The target is a YbaK/aminoacyl-tRNA synthetase-associated domain-containing protein from Gammaproteobacteria.

Target sequence: MTLPTSIDVAQSLAALEITYLSYEHPPLANCDIAKSIGLERKGVGLKNLFLRDNYGKRHFLVITLAEKQLDLKTLSKQQGVSRLGFCSTERLAKYLKVKPGCVSALAINNDESQQVELWLDKELEGATLWQCHPFENDKTWVIKLSDLQRFWSHTGHRPSWVSLPIR

Starting minibinder: SGEERKESMEYYDELVEIIQRYDDPVVNIFGSVVEKHKDAFEAGATRKDLKKVIKDVKELKKEYPETKELADQLIKVLKKYAKRR

All structures and binding outcomes here are computational estimates, and none has been measured.

The first step swaps binder Asp24 to Tyr, and computed binding goes up. From the loop between the binder's first two helices, Asp sits against target Lys47 and Asn48 and hydrogen bonds to Asn48. Tyr reaches target Gly101, Cys102, Val103, His133 and Asn137, bonding to the backbone of Gly101 and Glu136. A large ring with a polar tip probably suits this patch. Tyr24 is kept.

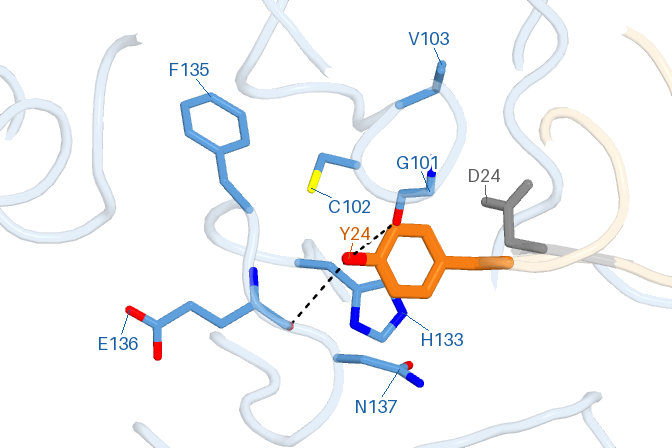
Binder Asp24 (gray) to Tyr (orange), with target residues in blue, including Gly101, Val103 and His133. Dashes in these pictures mark polar contacts in a single prediction; some don't hold up in repeat predictions, and the text doesn't count them.

Next door in the loop, binder Asp23 to Glu is predicted to be very harmful. Asp touches target Lys47 and Ala66, while Glu keeps only Ala66, and binder Ser32 loses a hydrogen bond to the backbone of target Cys87. The charge is unchanged, so the extra length may be the problem. Asp23 stays.

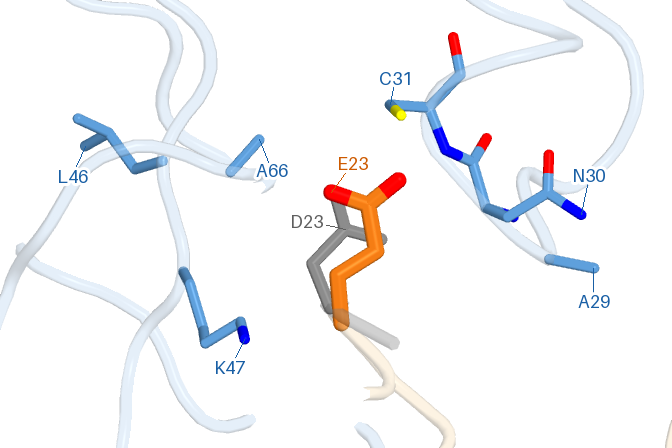
Binder Asp23 to Glu, shown with target Cys31, Lys47 and Ala66.

With binder Gln20 to Leu, in the first helix, computed binding rises. Gln lies against target Leu70 and hydrogen bonds to its backbone. Leu instead settles among target Leu49, Leu72 and Phe86, preserving the main-chain bond to Lys47. Covering that hydrophobic cluster is probably worth more than the lost polar contact. Leu20 is carried forward.

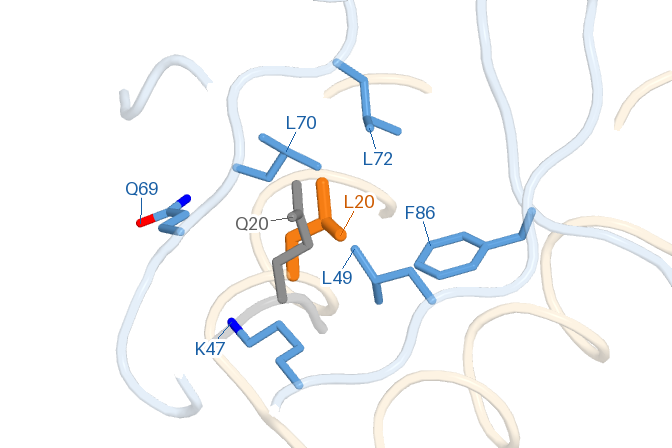
Binder Gln20 to Leu, with target Leu49, Leu70, Leu72 and Phe86.

Swapping binder Asp23 to Ala is predicted to be harmless, with no real gain. Both residues touch target Lys47 and Ala66, which suggests that this loop position can do without a negative charge. The best design so far is unchanged.

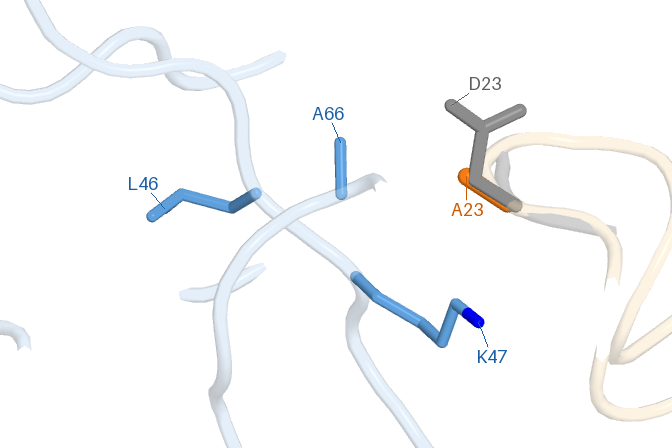
Binder Asp23 to Ala, alongside target Leu46, Lys47 and Ala66.

The next step combines binder Val16 to Phe, Leu20 to Tyr and Glu66 to Val, and computed binding falls sharply. Beforehand, Val16 and Leu20 both lean on target Phe86, and Glu66, in a later loop, touches target Ala29. The variant cannot be placed reliably on the target, so its contacts are unknown. Two new rings might crowd the first helix's interface, but no single swap can be blamed. All are dropped.

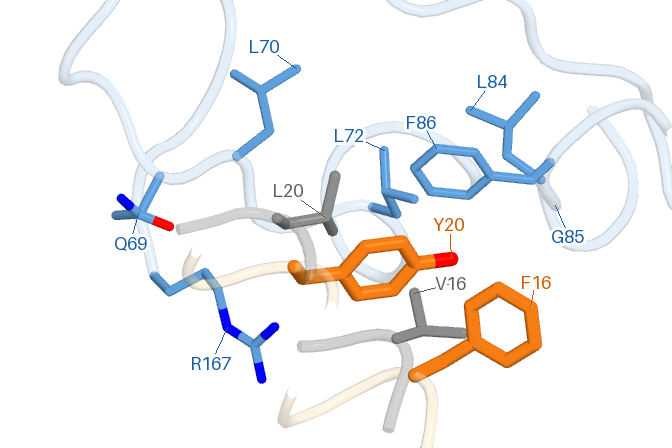
Binder Leu20 to Tyr and Val16 to Phe, with target Leu70, Leu72 and Phe86.

Together, binder Asp23 to Pro, Glu35 to Ala and Glu66 to Gly are predicted to be helpful. Pro23 trades target Lys47 and Ala66 for Ile33. In the second helix, Ala35 gives up a salt bridge to target Arg52 but stays against Phe86 and Ser88. Gly66 leaves target Ala29 and only grazes Asn30. Proline may stiffen the loop and alanine favors a helix, though their contributions are not separated. All three join the best design so far.

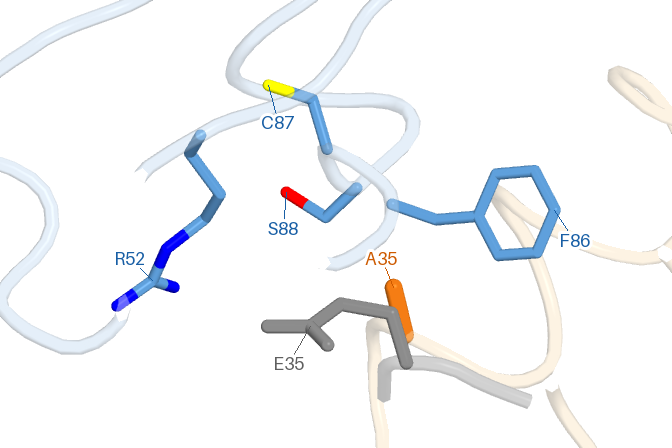
Binder Glu35 to Ala, with target Arg52, Phe86, Cys87 and Ser88.

Binder Arg21 to Lys, Ile29 to Val and Lys38 to Thr send computed binding far down. Position 21 still touches target Gln69. In the second helix, Val29 keeps target Pro100 but loses Gly101, and Thr38 lacks the hydrogen bonds Lys made to target Asn54. Those bonds may matter more than easing the repulsion between binder Lys38 and target Arg52. The set is discarded.

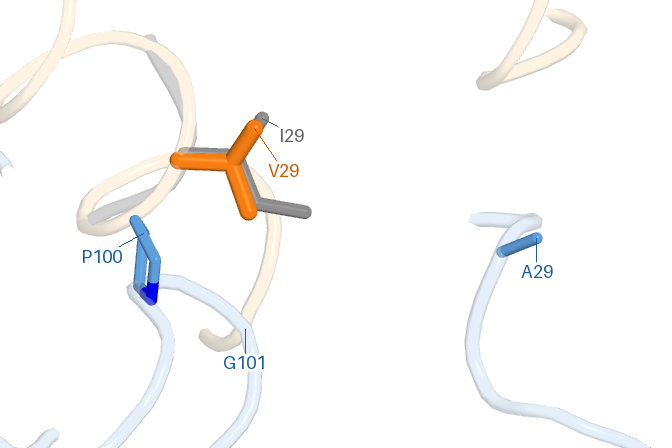
Binder Ile29 to Val, with target Ala29, Pro100 and Gly101.

Changing binder Tyr24 to Phe, Pro25 to Gly and Glu42 to Ser is predicted to be harmful. Phe lacks Tyr's bonds to the backbone of target Gly101 and Val103, and it shifts to target Cys31, Ala34 and Ala66. Gly25 gives up most of proline's contact with target Leu28 and Gly101, and Ser42 loses a faint touch on target Asn54. Either the missing hydroxyl or a floppier start to the second helix could be responsible. None is kept.

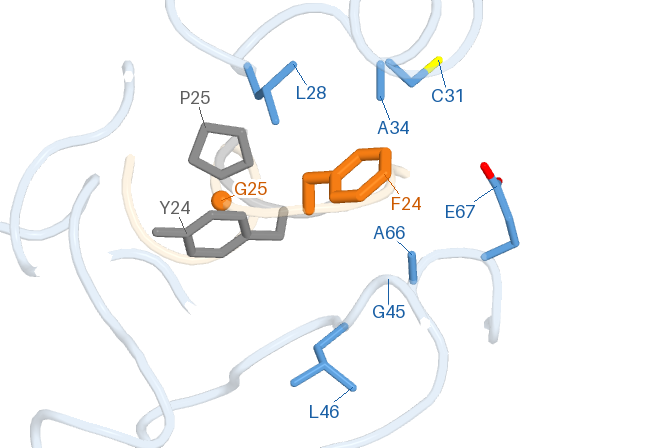
Binder Tyr24 to Phe and Pro25 to Gly, with target Leu28, Cys31, Ala34 and Ala66.

After binder Gly31 to Ala, Ala35 to Glu and Thr67 to Gln, computed binding goes down. Yet Ala31 meets target Phe86 more fully, Glu35 restores the salt bridge to target Arg52, and Gln67 newly bonds to the backbone of target Ala29 and Cys31. Losses elsewhere, including the bond from binder Tyr24 to target Val103, may offset these gains, but the contacts give no clear explanation. These swaps are left behind.

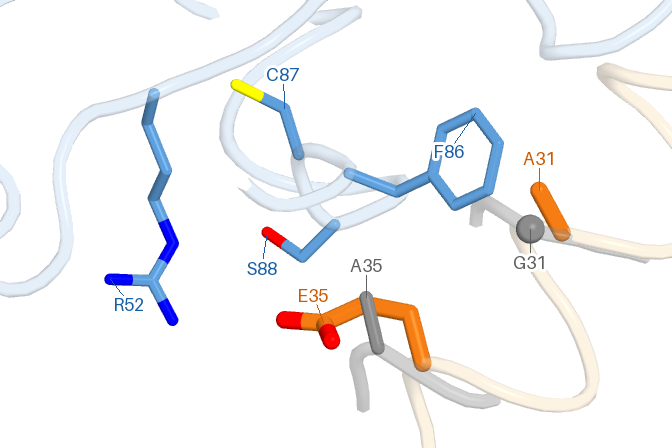
Binder Ala35 to Glu and Gly31 to Ala, with target Arg52, Phe86 and Ser88.

On its own, binder Ile29 to Val leaves computed binding about level. The shorter side chain again holds target Pro100 and loses Gly101, so that contact looks dispensable. The earlier drop involving Val29 therefore more likely comes from binder Lys21, Thr38 or the combination. Ile29 remains.

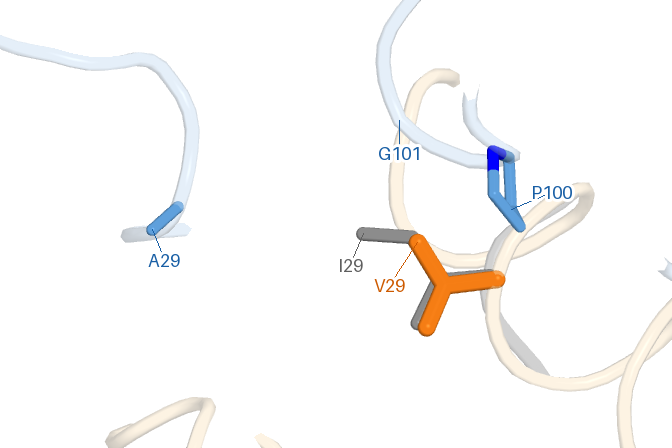
Binder Ile29 to Val, shown beside target Pro100 and Gly101.

Binder Ser32 to Val, in the second helix, is predicted to make little difference. Ser touches target Ser88, Thr89 and Pro100, whereas Val touches only Pro100. The serine hydroxyl appears unnecessary, but Val offers no advantage and is not adopted.

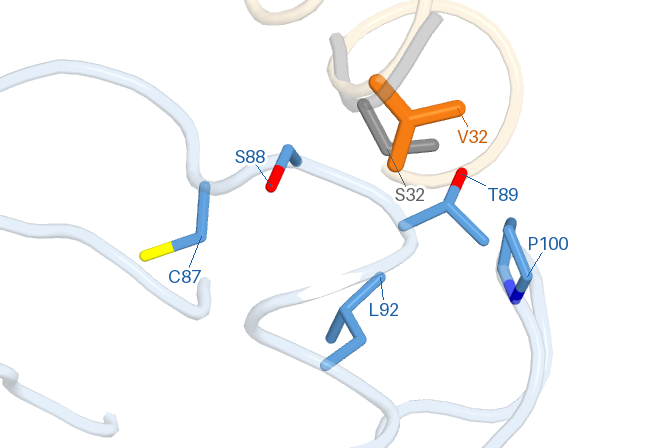
Binder Ser32 to Val, with target Ser88, Thr89 and Pro100.

Combining binder Ile19 to Gln, Tyr24 to Thr and Val27 to Trp is predicted to be very harmful. Gln19 still meets target Phe86, though with a more polar side chain. Thr24 retreats to target Lys47 and Asn48 without Tyr's hydrogen bonds. Val27 rests on target Leu49 and Phe86, but Trp finds no lasting contact, perhaps because it is too large. Both patches are plausibly weakened at once, and the set is rejected.

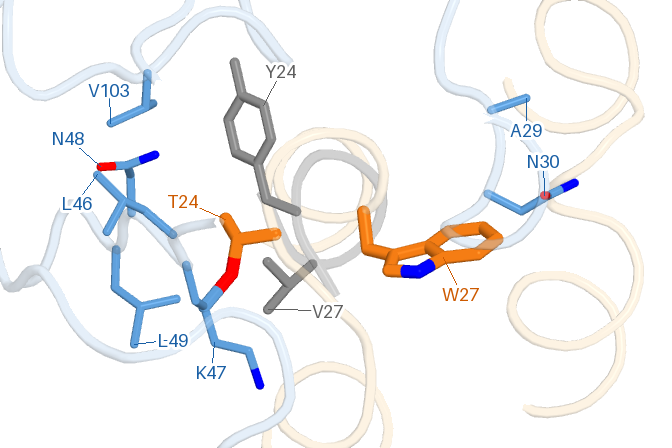
Binder Tyr24 to Thr and Val27 to Trp, with target Lys47, Asn48, Leu49 and Val103.

With binder Val16 to Ser, Tyr24 to Asp and Ser32 to Val, computed binding hardly moves. Ser16 only brushes target Phe86, Val32 again keeps just target Pro100, and Asp24 regains its hydrogen bonds to target Asn48. Since Tyr outperformed Asp as a single swap, something may be compensating, possibly a new salt bridge from binder Asp13 to target Lys73. The best design so far stands.

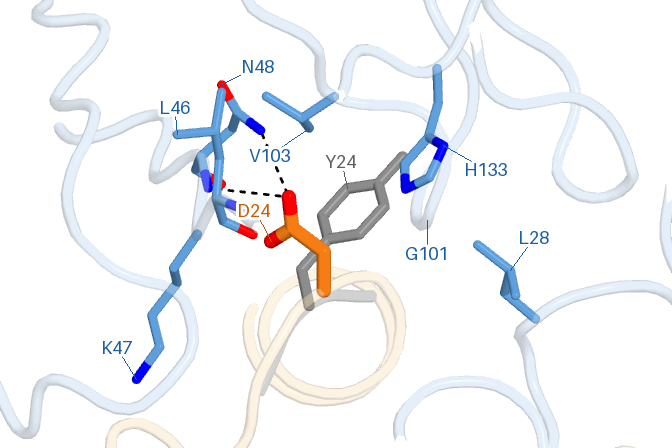
Binder Tyr24 to Asp, with target Lys47, Asn48, Gly101 and Val103.

Swapping binder Asp13 to Met, Ile19 to Phe and Gly31 to Gln lowers computed binding steeply. Met cannot form Asp13's salt bridge to target Arg83, and the other two swaps add bulk beside target Phe86. Crowding is only a guess, because the variant has no dependable bound arrangement. It is set aside.

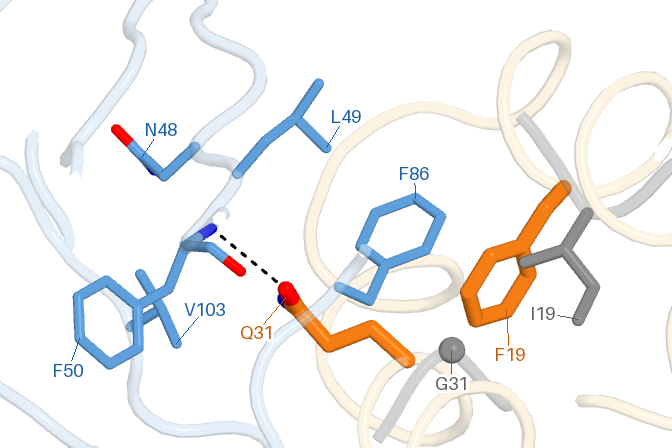
Binder Gly31 to Gln and Ile19 to Phe, with target Leu49, Phe50 and Phe86.

In the second helix, binder Gly31 to Asp, Val33 to Ile and Lys36 to Phe are predicted to be strongly harmful. Positions 33 and 36 have at most marginal contact before and after. Asp31 presses a charge against target Phe86, which Gly only skims, and binder Tyr24 loses its hold on target Leu28 and Val103. A carboxylate on a hydrophobic surface is a plausible cause, though it is not tested alone. The swaps are not retained.

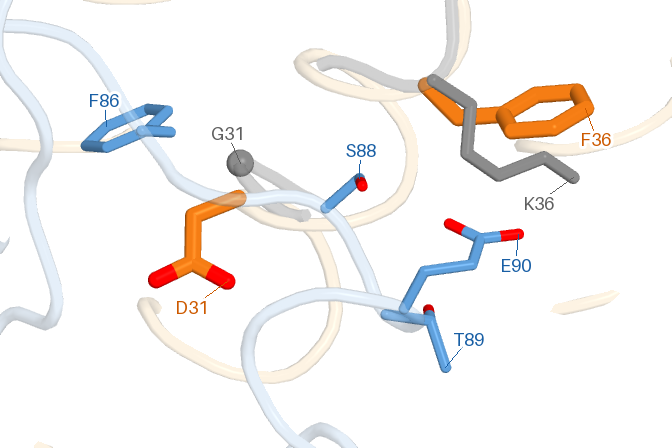
Binder Gly31 to Asp and Lys36 to Phe, with target Phe86, Ser88, Thr89 and Glu90.

The best design overall carries Gln20 to Leu, Asp23 to Pro, Asp24 to Tyr, Glu35 to Ala and Glu66 to Gly. Its computed binding is far above that of the start, and its interface is predicted with confidence.

Final sequence: SGEERKESMEYYDELVEIILRYPYPVVNIFGSVVAKHKDAFEAGATRKDLKKVIKDVKELKKEYPGTKELADQLIKVLKKYAKRR

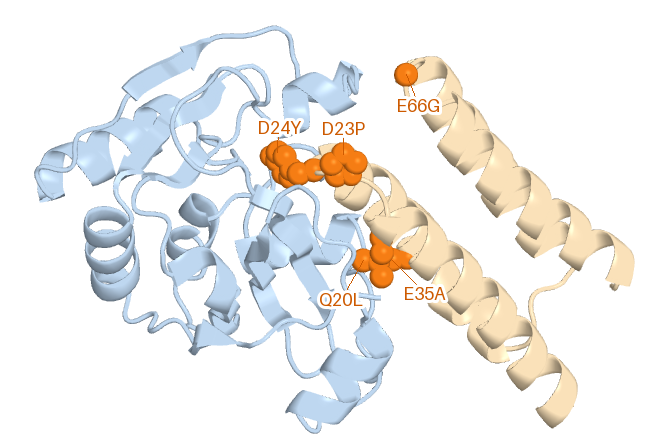
The whole final complex, with the target pale blue, the binder pale orange and side chains that differ from the start as orange spheres.

The predictions favor a binder that covers two patches on this target. The hydrophobic surface of target Leu49, Leu72 and Phe86 suits medium aliphatic side chains, with binder Leu20 the best supported and Val16, Ile19 and Val27 around it. The patch around target Gly101, Val103 and His133 favors Tyr at binder position 24, offering both a ring and hydrogen bonds to the target backbone, although Asp holds level in one combination.

Elsewhere on the binder, the predictions favor Pro23, Ala35 and Gly66 as a group and tolerate Val at 29 or 32. The clearest thing to avoid is Glu at 23. Combined swaps suggest, less firmly, keeping binder Pro25, Gly31 and Lys38, and avoiding bulky rings or a buried charge against target Phe86.